# Tuning a helical minibinder against a Musa troglodytarum resistance protein

The target, a resistance protein from Musa troglodytarum or possibly one domain of it: MNEWVTTHPSIQLLLQGDAKSDIFELQLRKFKFYGDGGTFRSLRSLIFSEMLMLERWMKAKGEGAMFPRLGRLMLIQCPKFKELHVRLPSQWRLTLSVWLNNDKLLSSEFVGWQNLEGVGWLEISGCEELRCLPPGLMHLESLEWLEISRCNNLIALPDWLAQLKSLVYLTVRDCTRLSFIPERLKPSSHSNYRIEGCPKLQL

The starting binder, 71 residues long: GERQALADKITVKLLLLEAYHAIMNDPDPDEDNERYMQQLFDLVDESEVKPAEEMMPRIRANIADFRELKA

The site is a surface made mostly of strands. Binder helix 1 lies across the target's M74, W99 and W121, while helix 2 covers its W145 and Y169 and approaches its R150, R173 and R194.

Nothing here is measured in a lab: structures and outcomes alike are computed predictions. Every replacement is in the binder, and each mutant is made from and compared with the best design so far, the parent.

## 1. K13R and L16V

In helix 1, K13 packs against target M74, W99 and E123 and forms salt bridges with E123 and E147. L16 only grazes target W121.

Predicted binding is weaker than the parent's. R13 keeps the bridges but leaves M74, V16 rests on W121, and binder Y20 loses its hydrogen bond to target E144. The helix may sit differently, but neither replacement can be singled out.

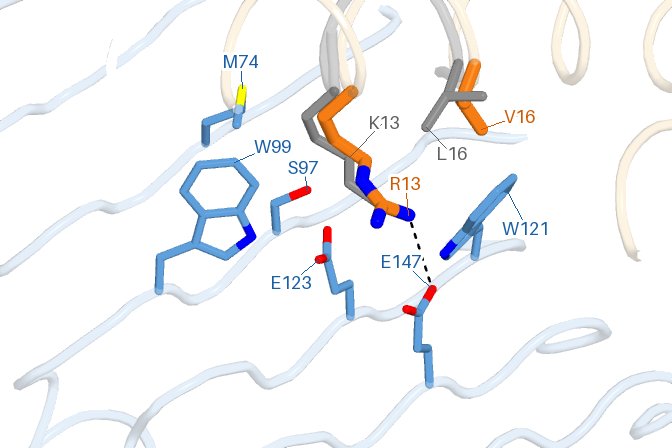
K13R and L16V near target M74, W99, W121 and E123, with old side chains gray, new ones orange and target residues blue. These views use one predicted model apiece and draw its polar contacts as dashes; only those that persist from model to model count as bonds in the text.

## 2. L6N

L6, early in helix 1, leans on target W99.

Our model suggests that L6N severely hinders recognition. N6 makes no lasting contact, probably because a short polar amide covers a tryptophan ring poorly.

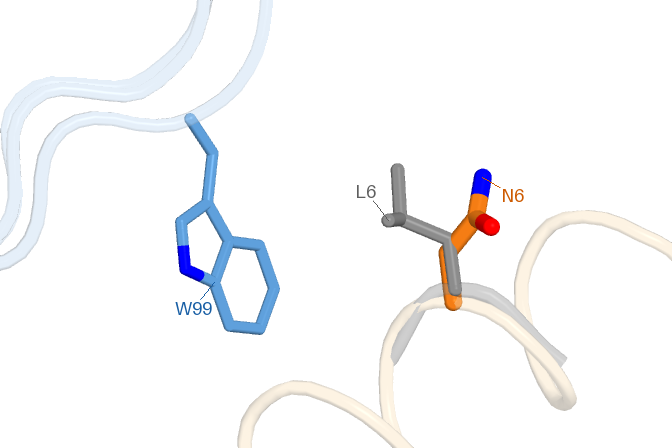
L6N beside target W99.

## 3. F41D

F41, in helix 2, nestles among target W145, Y169, N192 and R194.

When F41D is modeled, the complex is greatly destabilized, and the binder cannot be placed reliably. Although R194 offers an opposite charge, aspartate likely leaves the aromatic surfaces uncovered.

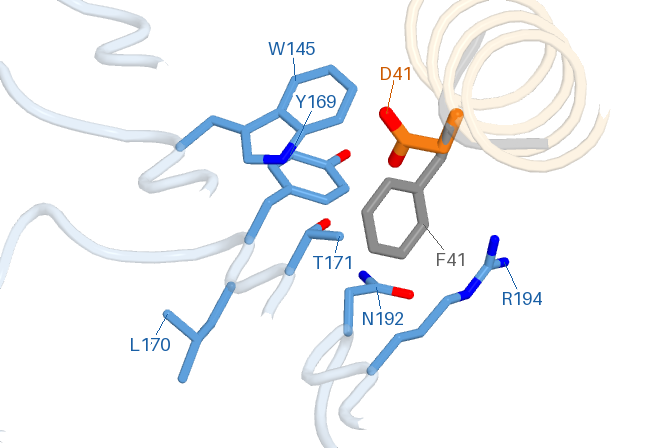
F41D overlaid on the parent's pose, with target W145, Y169 and R194.

## 4. L16V and D45E

L16 brushes target W121, and D45, in helix 2, forms salt bridges with target R173 and R194.

The pair is a large predicted loss for binding, with no dependable pose. Glutamate's extra carbon might misplace the charge, but valine, which suits helices poorly, could also contribute.

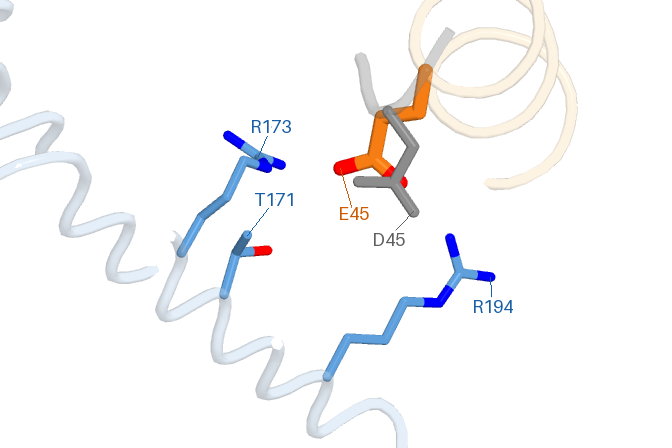
D45E overlaid on the parent's pose, with target T171, R173 and R194.

## 5. F41L

This replacement keeps position 41 hydrophobic but removes the ring that meets target W145 and Y169.

Against the parent, predicted binding is much weaker, and the binder's position becomes uncertain. Hydrophobicity alone seems insufficient: leucine may be too short or awkwardly branched.

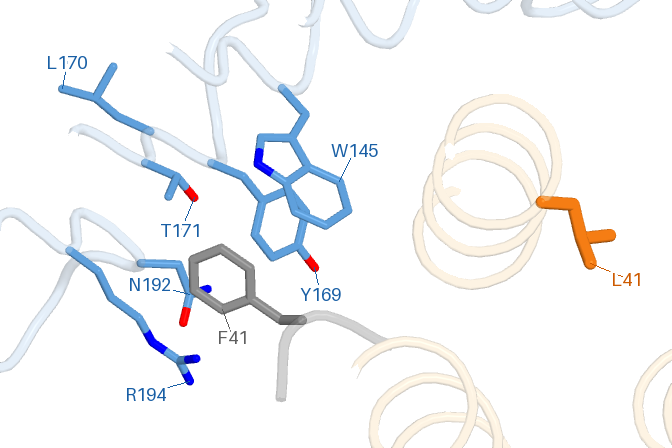
F41L overlaid on the parent's pose, among target W145, Y169, N192 and R194.

## 6. L17F

L17, midway along helix 1, contacts target R72, T95 and W121.

The model suggests that L17F enhances recognition, and this mutant becomes the parent. F17 keeps those partners and reaches target S97. Binder L14 also trades target I47 for R72, gaining packing and a backbone hydrogen bond. Phenylalanine plausibly fits this partly polar patch more snugly than leucine.

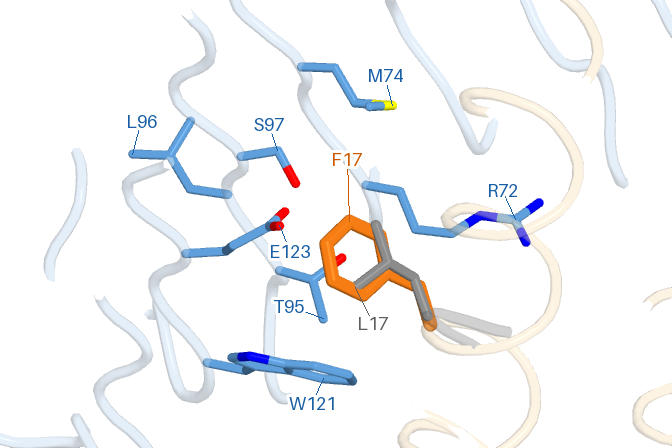
L17F among target R72, T95, S97 and W121.

## 7. K13R

K13 still lies against target M74 and W99, its charge paired with E123 and E147.

With K13R modeled, the complex is essentially unaffected, and the parent stays. Arginine keeps all these contacts, so either long, positive side chain seems suitable. That casts suspicion on L16V in mutant 1, though the parent has since changed.

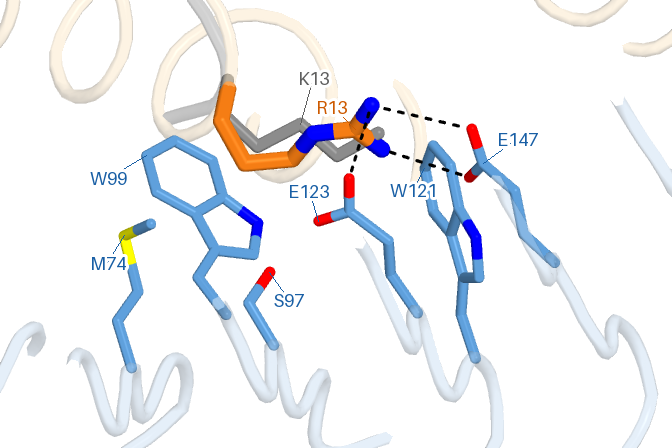
K13R with target M74, W99, E123 and E147.

## 8. L14N and Y20H

L14 packs against target R72 and M74. Y20, further along helix 1, contacts target R93, T95, G120 and W121, and hydrogen-bonds to E144 and the G120 backbone.

Together they are a major predicted loss for binding. N14 makes only glancing contacts, and H20 gives up tyrosine's hydrogen bonds to rest on target W121 and W145. Binder I10 and K13 also leave target M74, suggesting that the helix loosens more widely.

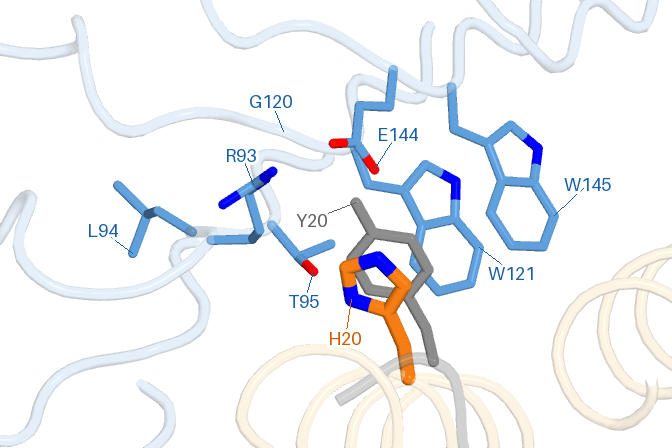
Y20H near target R93, G120, W121, E144 and W145.

## 9. S47A

S47, in helix 2, has no persistent contact with the target.

Mutant and parent are predicted to bind about equally, so serine stays. A47 makes no steady contact either, which probably explains the tolerance.

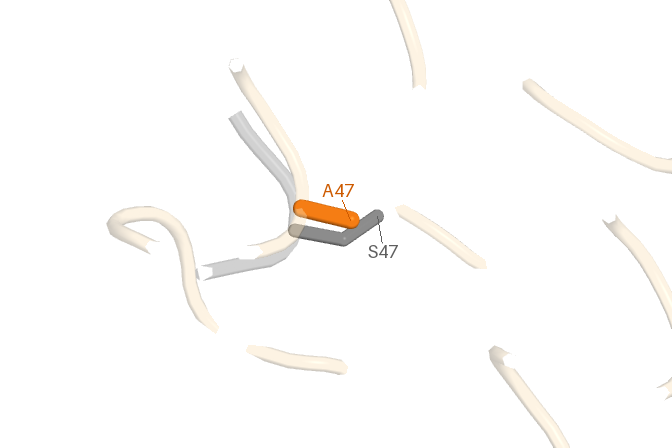
S47A, with no target residue close enough to draw.

## 10. F17N

The F17 ring touches target R72, T95, S97 and W121.

Our model suggests that F17N has little effect on recognition, and F17 is retained. N17 loses S97 and W121 but keeps R72 and T95, adding a hydrogen bond to T95. That bond may offset the lost packing, so bulk is apparently not the only way to suit this patch.

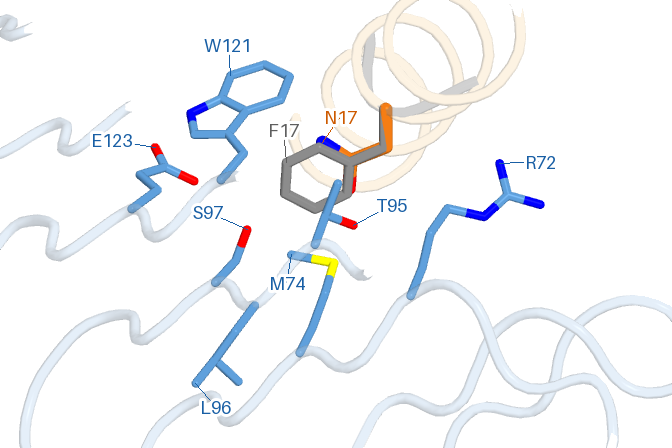
F17N near target R72, T95, S97 and W121.

## 11. Y20H

Y20 lies along target R93, T95 and W121 and hydrogen-bonds to E144 and the G120 backbone.

When Y20H is modeled alone, the complex is destabilized. H20 rests on target W121 and W145 without either bond, probably lacking the reach of tyrosine's hydroxyl. Binder L14 and N25 also lose hydrogen bonds. The drop is smaller than in mutant 8, implying that L14N adds its own cost.

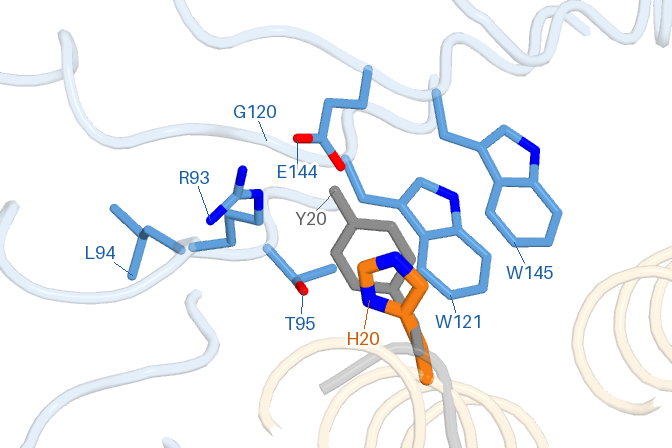
Y20H with target T95, G120, W121, E144 and W145.

## 12. F17W and E48D

F17 spans target R72, T95, S97 and W121. E48, in helix 2, forms salt bridges with target R150 and R173, though it sits near the negative E123 and E147.

This combination is a large predicted loss for binding. W17 keeps only R72 and T95, while D48 retains both bridges but approaches the negative target D174. An oversized ring, charge repulsion or both could be responsible.

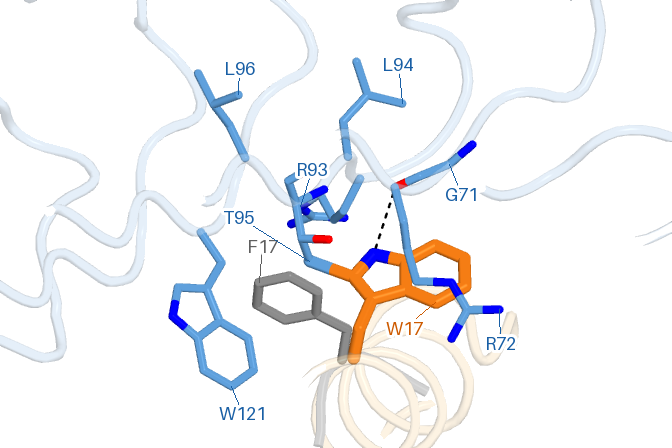
F17W near target G71, R72, R93, T95 and W121.

## 13. F17L and E18L

F17L restores the starting leucine against target R72, T95 and W121. E18 now barely reaches R72, its salt-bridge partner in the starting design.

Predicted binding is far weaker than the parent's, with no trustworthy pose. Because the starting design docks with L17, E18L is the likelier cause of that failure. A negative charge near R72 may matter more than the faint contact suggests.

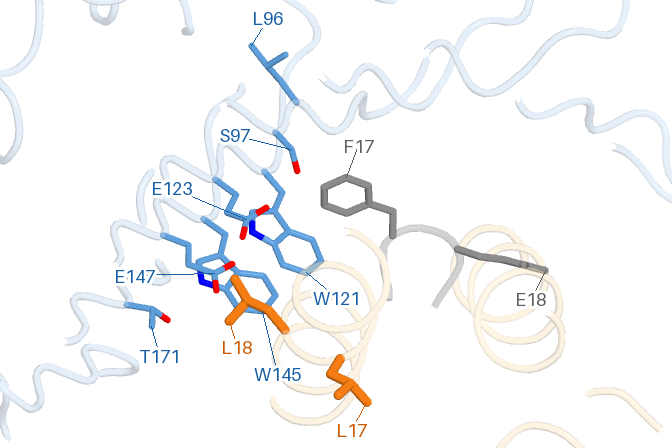
F17L and E18L overlaid on the parent's pose, with target S97, W121, E123 and W145.

## 14. F41V

F41V puts a small, branched side chain in place of the ring against target W145, Y169, N192 and R194.

The model suggests that this badly hinders recognition, and no convincing pose emerges. Like leucine, valine probably cannot span the gap to these residues.

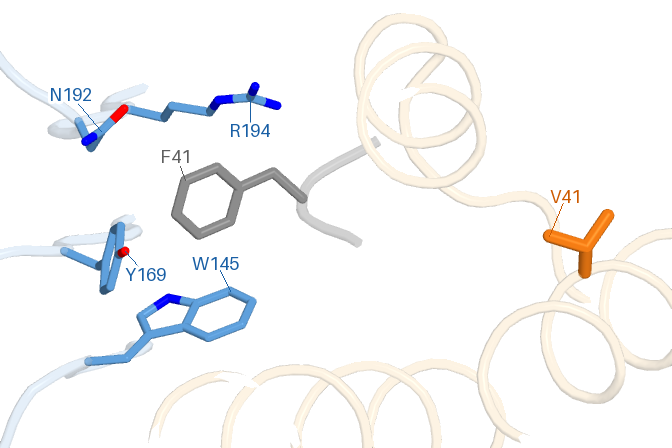
F41V overlaid on the parent's pose, with target W145, Y169, N192 and R194.

## 15. R3N

R3, at the start of helix 1, forms a salt bridge with target E50 in this parent.

When R3N is modeled, the complex is strongly destabilized and its arrangement is uncertain. Short, neutral asparagine cannot make that bridge. Still, the starting design docks without it, so the contacts do not fully explain the drop.

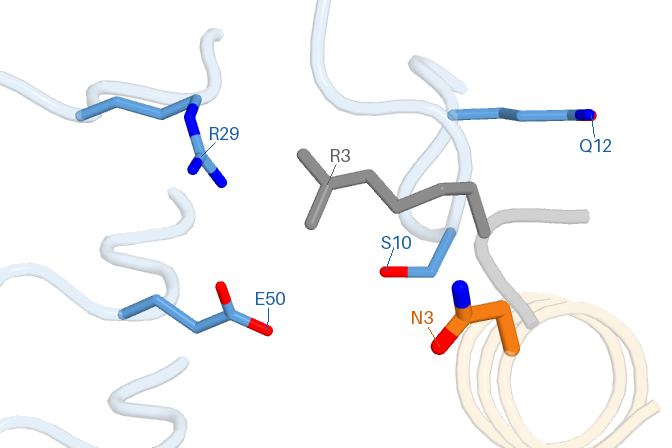
R3N near target S10, Q12, R29 and E50.

## 16. K13R and Y20D

K13 pairs with target E123 and E147, while Y20 packs against target W121 and hydrogen-bonds to E144.

The two make a heavy predicted loss for binding, and the binder finds no reliable placement. Since K13R alone is tolerated on this parent, Y20D is the probable cause. It removes the ring and puts a negative charge near E144.

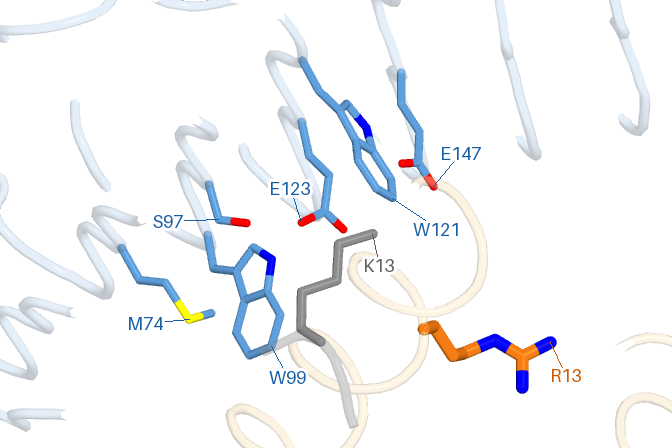
K13R overlaid on the parent's pose, with target M74, W99, E123 and E147.

## 17. L16Q and F41M

L16 skims target W121, and F41 sits among target W145, Y169, N192 and R194.

Predicted binding is stronger than the parent's, and both replacements are carried forward. Q16 packs against W121, while M41 keeps W145, Y169 and R194 but leaves N192. Long, unbranched methionine may reach where leucine and valine cannot. Neither replacement is tested alone, so the gain belongs to the pair.

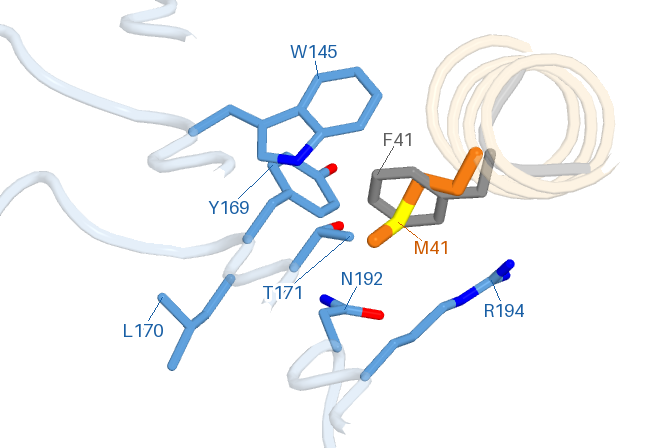
F41M among target W145, Y169, N192 and R194.

## What this target wants

The best design carries L16Q, L17F and F41M. It has a confidently modeled interface and is predicted to bind far better than the starting design.

Its sequence: GERQALADKITVKLLQFEAYHAIMNDPDPDEDNERYMQQLMDLVDESEVKPAEEMMPRIRANIADFRELKA

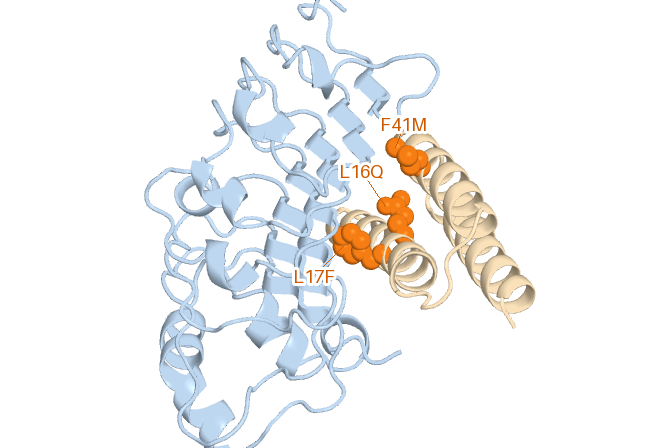
The final complex, with the target pale blue, the binder pale orange and the changed side chains as orange spheres.

Along helix 1, the predictions favor leucine at 6 against target W99 and at 14 against target M74, with lysine or arginine at 13 for target E123 and E147. Position 17 does well with phenylalanine's packing or asparagine's hydrogen bond to target T95. Position 20 prefers tyrosine, which both packs and hydrogen-bonds. R3 and E18 look worth keeping, although neither contacts the target steadily in the final model.

Along helix 2, they favor a nonpolar side chain with reach at 41, against target W145 and Y169: phenylalanine, or methionine alongside Q16. Acidic residues at 42, 45 and 48 complement the target's arginines, while position 47 accepts serine or alanine.

The predictions disfavor asparagine at 3, 6 or 14, histidine or aspartate at 20, and aspartate, leucine or valine at 41. L16V, F17W, D45E and E48D also call for caution, though each fares poorly only in combinations and none is tested alone.